# Antibody Fv design against a carboxymuconolactone decarboxylase-like protein

Target, a carboxymuconolactone decarboxylase-like domain-containing protein from Actinomycetota: MSDQQEWVFPFEKHLHAVAPGVHEAQNAWLAKIDSLTAPDRKTHELIRMVCTVILRNPEGVQRHAMLAAEVGATWDEIAGSILLTEPAFGLLRAVEALPYARKGFNAAQEQETEVD

Starting Fv: VH: QVQLVQSGAEVKKPGSSVKVSCKASGGSISKWDIGWVRQAPGQGLEWVGSVFALLDWDNYARKFQGRVTITADKSSNIAYMELTSLRFEDTAVYYCARVFLVRRKSSNEIVNGGFGVWGQGTTVTVSS VL: QSALTQPPSASGSPGQSVTISCTGTYNDVVDSDSISWYQQHAGKVPKLMIFEVSRRRSGVPDRFSGSKSGNTASLTVSGLQAEDEADYYCSSSNSSRRAFVFGGGTKLTVL

The predicted pose of the binder on its target:
């Protein structure tokens, strides 16, 4: 009767297999982070996206670019946020991330929404 | 008109696996999130997991972690749910359903409206 | 962790109003505006009735209404009719996590 439903990313399967209690604690911690209302949701997702740019995590770039677009981020805001990482971290991480960010942005635009 | 048509009933032994199919028509599953919801006899609805085929983005309820795989074949327009290591309590009707996405009027954000189109259900019975 | 709690049953006479509650923890209800209500007649597939707390899906009669106060969402069925006899489920989702949870369900009986 406890809540049996929660968000699980694919890589979390391996963590859960090794240490389910640690995985559950990390999910609880992430839920608190996700509930932050300052900054707003668009800014939140753009920040998470650029963190993944720096880490060279293409799946993360794609995911957070899509989530940012779903809450109103424009392509210029997404691309600009990525380019803002260049003075501190160099241009290669930013340039490499752009096609993944574009794929995430385009996926958000391709979603069918109900008009009724 | 969007429709979801599921594969037929299955009778399985404990420890085995089942793979249920969900064929979509009236649109491309690559533009949708397809979810799987089950209902044990006399019980309530329970989310199993979902997939967004365009980005291979899948997610599962914790209780099914490690036993379920949800996929979509964009070329055939069929989504699948495979559940392994079957137990007696996995006996249920398994529904596929399309997530109903809407734009919030106040912010124009895309938000989840729930499961708007349902398959007819596939009964999976686990017995010895 | 949290769950959506519904009363297991509710009842009313034809023409009356019945309210079904759906109570969750902060994070399941308060952090998500994607509260939905489903109707399921015996032997049938569920039907989405209400989404975003209070928005009726096209074709749903206006005697079905949804609201939220604090951690509790409510479905109100006014002008009760015999065909309203069904199981009702609330659901919460999180769009950024692509995750869903259902309440335990409420069997509505029309007396």
């Amino acid at each position: 009767m406890s809540d049996q439903q929660e968000w699980v990313f694919p890589f979390e399967k391996h963590l859960h297999a090794v240490a389910p209690g640690v995985h559950e604690a990390q999910n609880a911690w992430l839920a608190k982070i996700d509930s932050l209302t300052a900054p707003d949701r668009k800014t939140h997702e753009l920040i998470r996206m650029v963190c993944t740019v720096i880490l060279r995590n293409p799946e993360g770039v794609q995911r957070h670019a899509m989530l940012a677009a779903e809450v109103g981020a424009t392509w210029d805001e997404i691309a600009g946020s990525i380019l803002l990482t260049e003075p501190a971290f160099g241009l290669l991480r930013a340039v490499e991330a752009l096609p993944y960010a574009r794929k995430g942005f385009n996926a958000a635009q391709e979603q069918e929404t109900e008009v009724d | 008109q969007v429709q979801l048509v599921q594969s037929g009933a299955e009778v399985k032994k404990p420890g085995s696996s089942v793979k249920v199919s969900c064929k979509a028509s009236g649109g491309s599953i690559s533009k949708w999130d397809i979810g799987w919801v089950r209902q044990a006899p006399g019980q309530g609805l329970e989310w199993v997991g979902s997939v967004f085929a365009l980005l291979d983005w899948d997610n599962y309820a914790r209780k099914f972690q490690g036993r379920v795989t949800i996929t979509a074949d964009k070329s055939s327009n069929i989504a699948y749910m495979e559940l392994t290591s079957l137990r007696f309590e996995d006996t249920a009707v398994y529904y596929c359903a399309r997530v109903f996405l809407v734009r919030r009027k106040s912010s124009n954000e895309i938000v989840n409206g729930g499961f708007g189109v349902w398959g007819q259900g596939t009964t999976v019975t686990v017995s010895s | 962790q949290s769950a959506l709690t519904q009363p297991p049953s509710a009842s009313g006479s034809p023409g009356q109003s019945v309210t079904i509650s759906c109570t969750g923890t902060y994070n399941d209800v308060v952090d998500s505006d994607s509260i939905s209500w489903y109707q399921q007649h015996a032997g049938k597939v569920p039907k989405l009735m209400i989404f975003e707390v209070s928005r009726r899906r096209s074709g749903v009669p206006d005697r079905f209404s949804g609201s939220k106060s604090g951690n509790t969402a409510s479905l109100t069925v006014s002008g009760l009719q015999a065909e309203d006899e069904a199981d009702y489920y609330c659901s919460s989702s999180n769009s950024s996590r692509r995750a869903f949870v259902f309440g335990g369900g409420t069997k509505l009986t029309v007396l």

Binder residues are marked HC (heavy chain) or LC (light chain), and unmarked residues belong to the target. Numbering is sequential along each chain.

The site took in the target's N-terminal loop around Trp7, a helical surface including Asp34, Met66, Leu67, Glu70 and Ala107, and the acidic tail from Gln111 to Asp116. All structures, and all verdicts on whether binding rose, fell or held, came from computation rather than experiment. Each step was made on the best design so far, called the reference, and compared with it.

## The terminal loops and the Glu70 helix

Step 1 combined HC Lys31Gln, Asp58Tyr and Asn59Trp. HC Lys31 had rested on Glu112, HC Asp58 had grazed Pro10, and HC Asn59 had lain against Trp7 while hydrogen-bonding to the Val8 backbone. The modeled trio appeared to impair binding. No reliable pose emerged, but two new aromatic rings may have crowded the N-terminal loop.

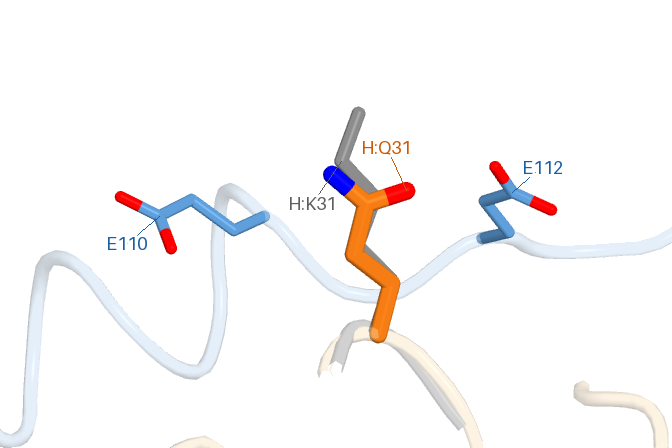
HC Lys31Gln laid onto the reference pose near Glu110 and Glu112, with the old side chain gray, the new one orange and target residues blue. Each close-up shows one of several predicted models, with close polar atoms joined by dashes; a bond that most other predictions lack is treated as absent in the text.

Step 2 made HC Ile110Tyr, LC Asp28Tyr and LC Ser58Gly. HC Ile110 had touched Thr113 and shared a backbone hydrogen bond with Glu70, while neither LC residue had a lasting contact. The computed binding call was weaker than the reference. The pose was uncertain, leaving the bulky tyrosine at HC 110 only a suspect.

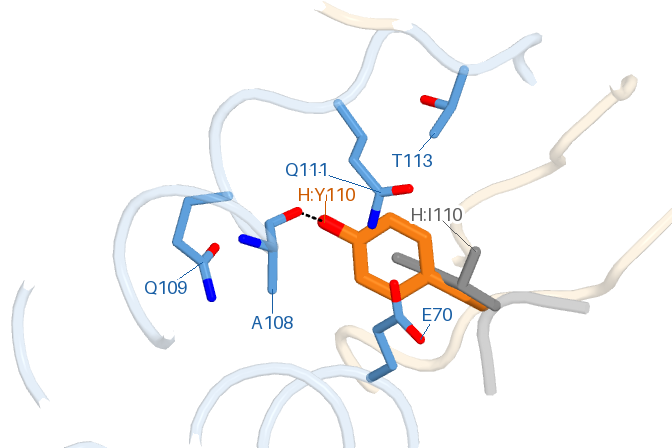
HC Ile110Tyr with Glu70, Gln111 and Thr113.

Step 3 brought HC Leu55Val, HC Glu109Lys and LC Ala99Met. The old residues had met, respectively, the Gln62/Lys103/Ala107 patch, Val71 and Trp7. Introducing the three kept predicted affinity about level. HC Val55 touched Met66 instead, HC Lys109 stayed on Val71, and LC Met99 reached Gln5, apparently an even trade.

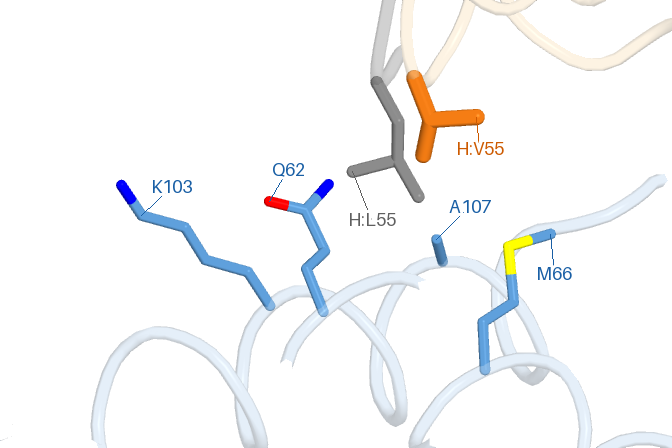
HC Leu55Val with Gln62, Met66, Lys103 and Ala107.

Step 4 paired HC Phe100Lys with LC Arg98Lys. The phenylalanine had leaned on Glu114, and the arginine had formed a salt bridge with Glu70. In the model, the pair appeared to weaken binding. Without a dependable pose, the loss could not be assigned to either lysine.

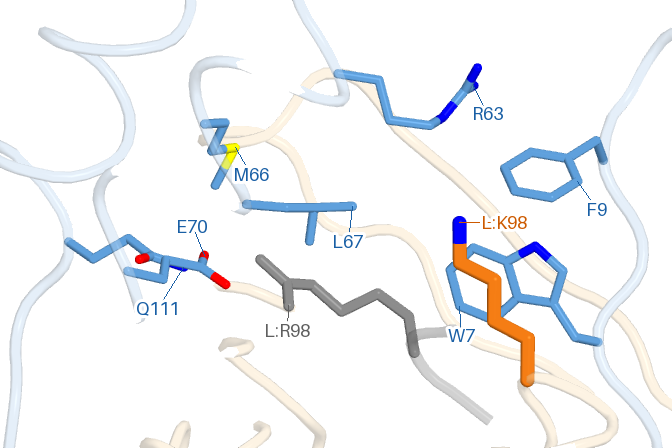
LC Arg98Lys laid onto the reference pose near Met66, Leu67, Glu70 and Gln111.

Step 5 tested HC Glu109Ile alone, where the glutamate had lain against Val71. Binding was predicted to improve, and this became the reference. The isoleucine kept that contact, while HC Arg103 gained backbone hydrogen bonds with Glu114 and Asp116 and HC Lys105 met Val115. A branched hydrocarbon probably suited the nonpolar valine better than a charged residue, consistent with the lack of gain when step 3 put lysine here.

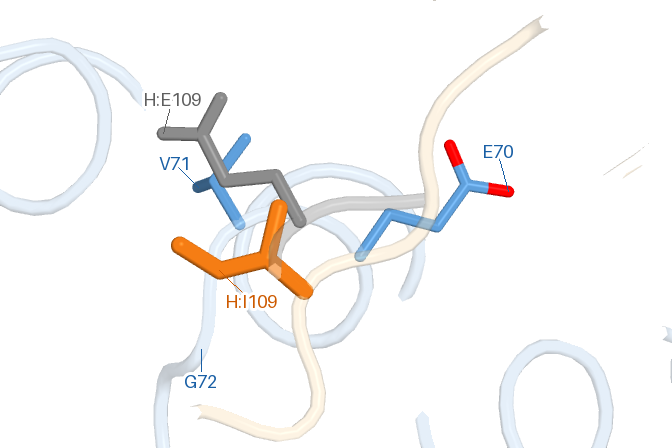
HC Glu109Ile with Glu70, Val71 and Gly72.

Step 6 made LC Arg98His, replacing the arginine paired with Glu70. Introducing it sharply lowered predicted affinity. No trustworthy pose remained, but a short, mostly neutral ring may have been a poor substitute for a long, flexible cation in this acidic neighborhood.

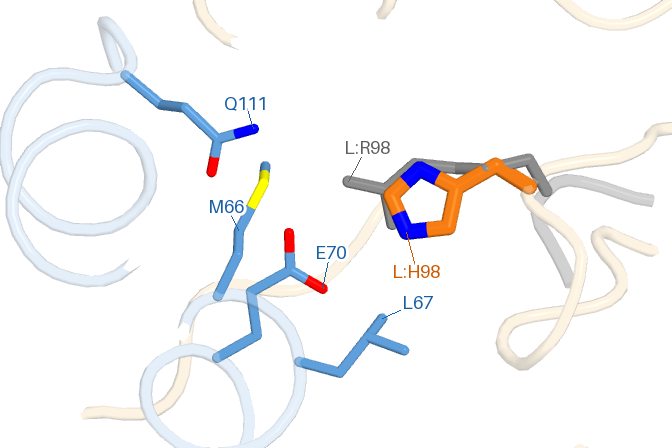
LC Arg98His with Met66, Leu67, Glu70 and Gln111.

## The Asp34 patch and the Ala107 helix

Step 7 joined HC Phe100Arg, LC Arg57Ala and LC Ser96Arg. HC Phe100 had rested on Glu114, LC Arg57 had no persistent partner, and LC Ser96 had only brushed Glu45 and Leu67. The modeled set appeared to enhance binding and became the reference. HC Arg100 formed a salt bridge with Glu114, and LC Arg96 bridged to Asp34 and Glu45 despite the like charges of Arg41 and Arg48 nearby. LC Ala57 stayed out of contact. The new charge pairs offered a likely explanation, although no mutation was tested separately.

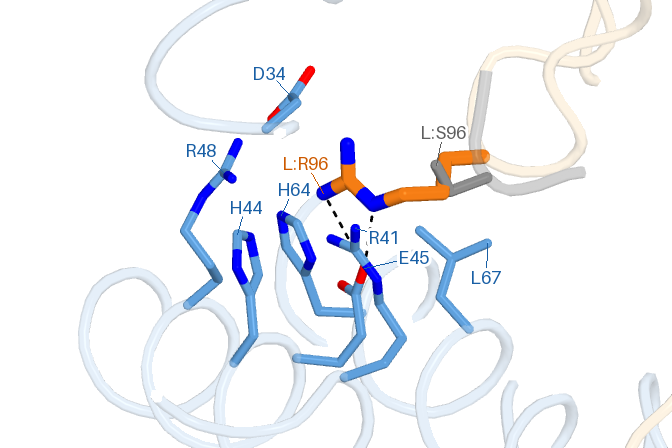
LC Ser96Arg with Asp34, Arg41, Glu45, Arg48 and Leu67.

Step 8 tried HC Leu54Tyr, where leucine had touched Ala107 and Glu110. The computed call was essentially unchanged, so the leucine stayed. Tyrosine met the same residues, suggesting room for a ring but little for it to gain.

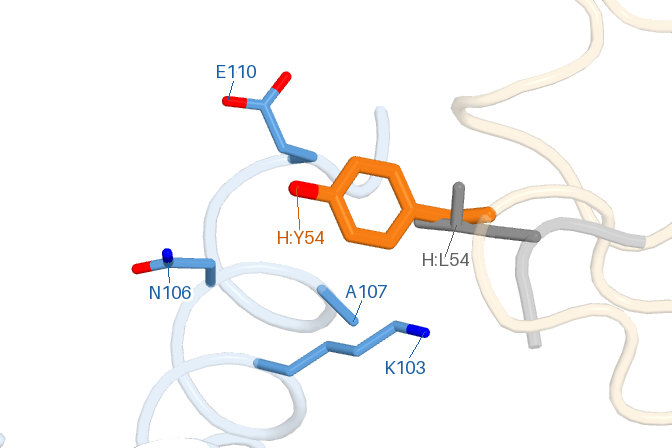
HC Leu54Tyr with Lys103, Ala107 and Glu110.

## The acidic tail and its neighbors

Step 9 combined HC Lys31Arg, Val102Arg and Arg103Asn. HC Lys31 had shared a backbone hydrogen bond with Glu112, and HC Val102 had skimmed Glu114 and Asp116. HC Arg103 had touched Thr113 and bonded to the backbones of Ala108, Glu114 and Asp116. Introducing the three preserved predicted affinity, and none was kept. HC Arg31 and HC Arg102 gained salt bridges with Glu112 and Asp116, respectively, but HC Asn103 lost the Ala108 and Asp116 bonds. These effects may have canceled, or exposed salt bridges may have been worth little.

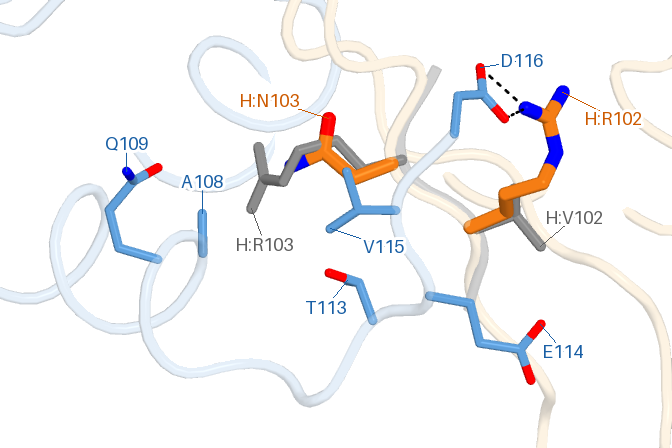
HC Arg103Asn and HC Val102Arg with Ala108, Thr113, Glu114 and Asp116.

Step 10 paired HC Leu101Lys with HC Arg104His. The leucine had lain against Gln111 and Thr113 with a backbone bond to Glu114, and the arginine had scarcely reached Asp116. In the model, the pair appeared to strengthen binding, and it became the reference. HC Lys101 kept the Thr113 and Glu114 contacts and hydrogen-bonded to Gln111, while HC His104 settled against Asp116 with a hydrogen bond. Well-placed donors probably suited this polar stretch, though each mutation's share was unknown.

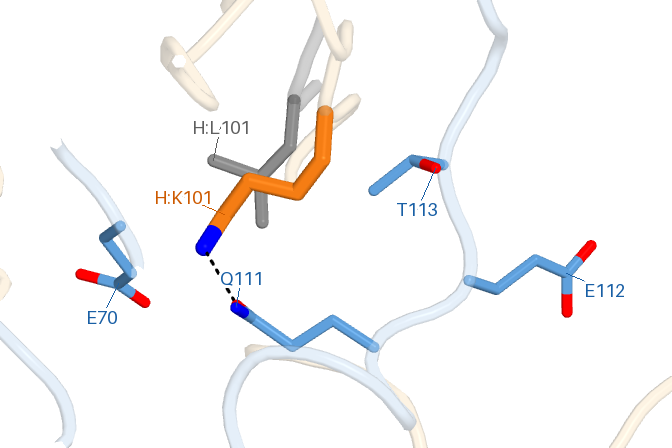
HC Leu101Lys with Glu70, Gln111, Glu112 and Thr113.

Step 11 made HC Val102Ile, at the valine lightly touching Glu114 and Asp116. Computed binding stayed close to the reference, which was retained. Isoleucine pressed on both acids while HC Arg100 lost its packing on Glu114, so the extra methyl group may only have redistributed contact.

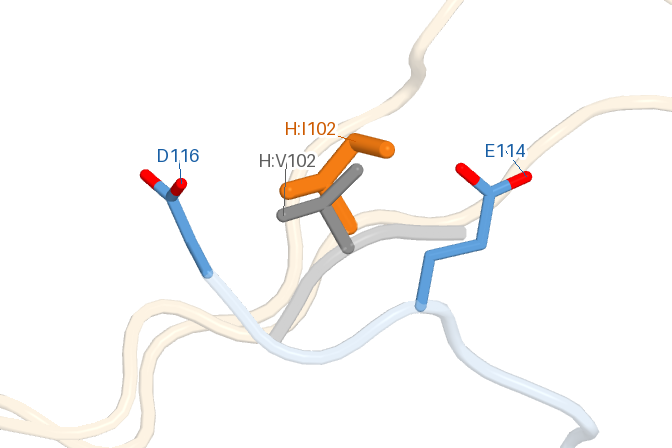
HC Val102Ile with Glu114 and Asp116.

Step 12 combined HC Trp32Gln and Ser107Tyr. The tryptophan had hydrogen-bonded to Glu112, and the serine had grazed Gly72. Introducing both lowered predicted affinity. Glutamine kept the hydrogen bond and tyrosine found no lasting partner. The contacts did not clearly explain the loss, although the aromatic ring at HC 32 may have supported the binder's own loops.

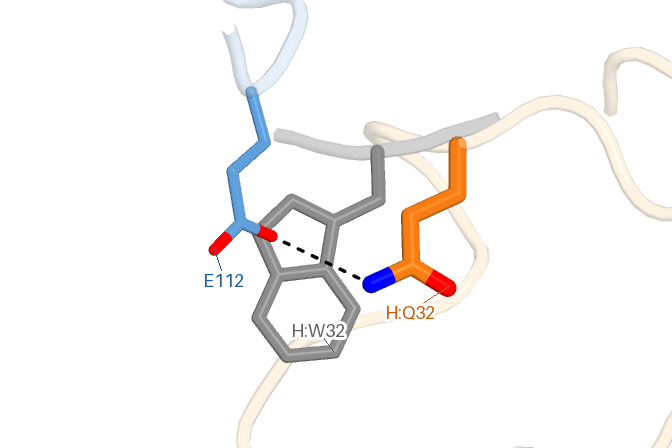
HC Trp32Gln with Glu112.

Step 13 brought HC Leu54Glu, Arg98Asn and Arg103Ser. HC Leu54 had touched Ala107 and Glu110, HC Arg98 had formed a salt bridge with Glu112, and HC Arg103 had run along Thr113 with backbone bonds to Glu114 and Asp116. The modeled set appeared to impair binding severely. No pose was convincing, but removing two cations and adding an anion plausibly worked against so acidic a surface.

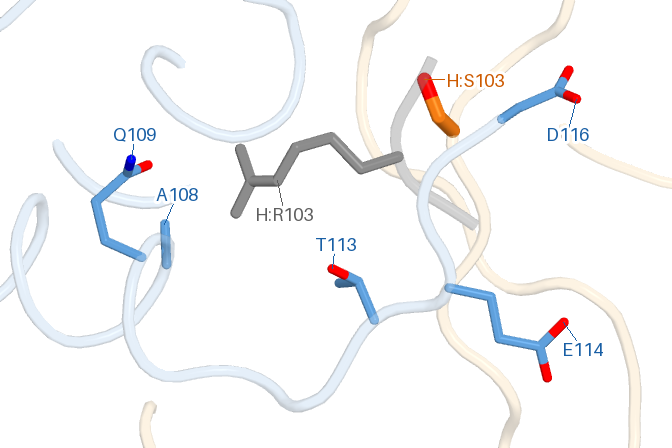
HC Arg103Ser laid onto the reference pose near Ala108, Thr113, Glu114 and Asp116.

Step 14 joined HC Trp32Phe, HC Val102Ile and LC Arg98Lys. HC Trp32 had hydrogen-bonded to Glu112, HC Val102 had skimmed Glu114 and Asp116, and LC Arg98 had engaged Glu70 and Gln111. The computed call improved, making this the reference. HC Phe32 and LC Lys98 gave up those polar bonds and only brushed Glu112 and Met66, respectively, while HC Ile102 rested on Glu114. Elsewhere, HC Leu55 gained Met66, HC Arg62 met His16, and HC Gln65 bonded to the Phe9 backbone.

The mutated residues' contacts did not explain the gain. HC Val102Ile alone had been neutral, which pointed to the other two or to the combination. LC Arg98Lys had also featured in the weaker step 4, so its effect may have depended on its neighbors, such as the lysine now at HC 101 near Glu70.

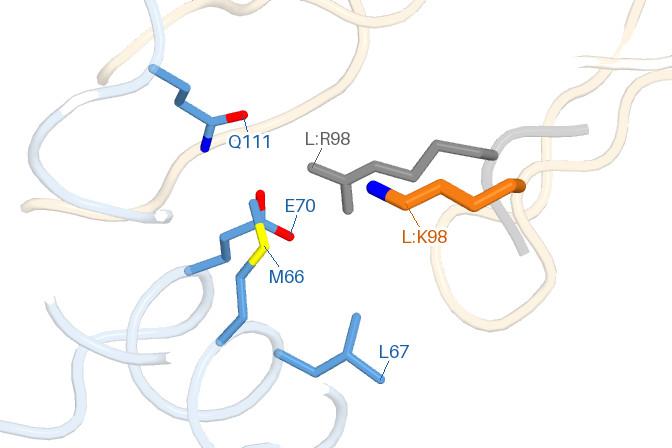
LC Arg98Lys with Met66, Leu67, Glu70 and Gln111.

## Asp116 and the Met66 patch

Step 15 tested LC Arg55Lys, where arginine had formed a salt bridge with Asp116. Introducing lysine left predicted affinity about the same, and the arginine stayed. The bridge survived, suggesting that either cation served, although HC Lys101 lost a salt bridge with Glu70 and HC His104 its hydrogen bond to Asp116.

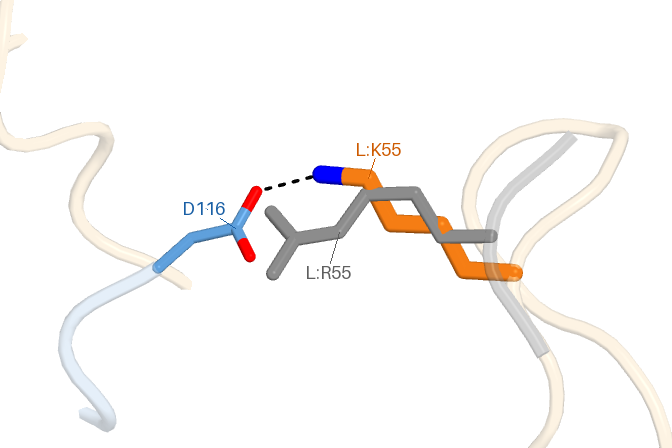
LC Arg55Lys with Asp116.

Step 16 paired HC Lys31Phe with HC Leu55Phe. The lysine had lain on Glu112 with a backbone bond, and the leucine had nestled among Gln62, Met66, Lys103 and Ala107. In the model, the pair appeared to weaken binding greatly. HC Phe31 kept the backbone bond but sat uncharged against Glu110 and Glu112. HC Phe55 lost Lys103, and nearby HC Phe52 and HC Trp57 lost Ala107 and Leu67, respectively. A ring at HC 55 may have wedged this cluster off the helices, though the lost charge at HC 31 could also have contributed.

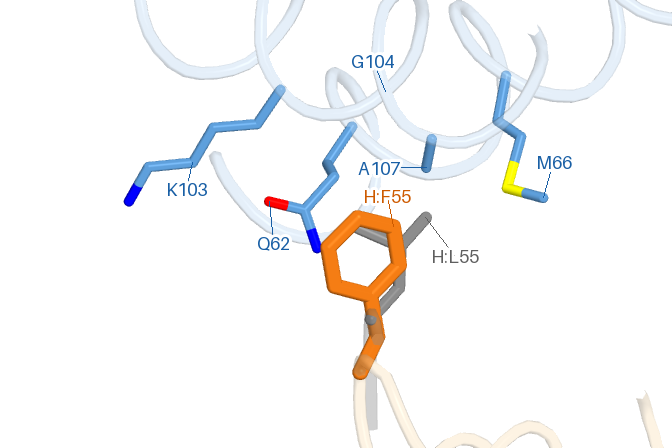
HC Leu55Phe with Gln62, Met66, Lys103 and Ala107.

## What the target wants

The best design came from step 14. It carried HC Trp32Phe, Phe100Arg, Leu101Lys, Val102Ile, Arg104His and Glu109Ile, with LC Arg57Ala, Ser96Arg and Arg98Lys. Its predicted binding was far better than the start's, with moderate confidence in the modeled interface.

Final Fv: VH: QVQLVQSGAEVKKPGSSVKVSCKASGGSISKFDIGWVRQAPGQGLEWVGSVFALLDWDNYARKFQGRVTITADKSSNIAYMELTSLRFEDTAVYYCARVRKIRHKSSNIIVNGGFGVWGQGTTVTVSS VL: QSALTQPPSASGSPGQSVTISCTGTYNDVVDSDSISWYQQHAGKVPKLMIFEVSRRASGVPDRFSGSKSGNTASLTVSGLQAEDEADYYCSSSNSRRKAFVFGGGTKLTVL

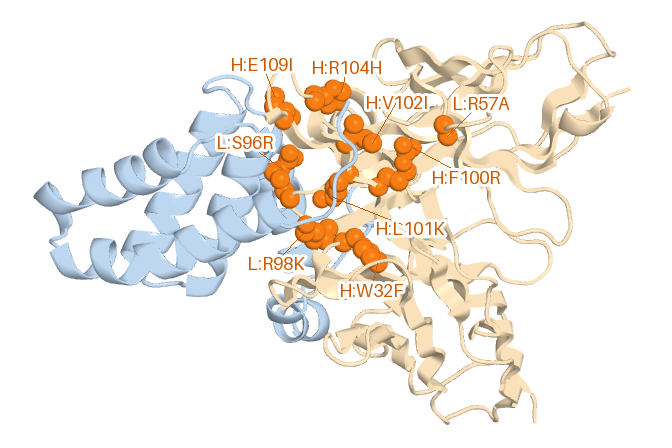
The whole final complex, with the target pale blue, the binder pale orange and side chains that differ from the start as orange spheres.

The predictions favored cations and hydrogen-bond donors along the acidic tail: HC Arg98 at Glu112, HC Arg100 at Glu114, and HC His104 and LC Arg55 at Asp116. HC Lys101 and HC Arg103 held the tail through backbone bonds, and the lysine also reached Glu70. LC Arg96 and LC Arg97 paired with Asp34. More salt bridges did not always help, so placement seemed to matter as much as charge.

On the helices, the models favored nonpolar side chains of fitting size. The clearest case was isoleucine at HC 109 against Val71, the only mutation to improve predicted binding on its own. HC Phe52, HC Leu55 and HC Trp57 covered the Met66 patch, HC Ile110 lay by Glu70 and Thr113, and HC Asn59 and its framework neighbors held the N-terminal loop. The best designs also kept an aromatic residue at HC 32.

The predictions argued most directly against histidine at LC 98. On weaker evidence from combined mutations, they also disfavored aromatic rings at HC 31, 55, 58, 59 and 110, and making the surface that faces Glu110 and the tail more negative.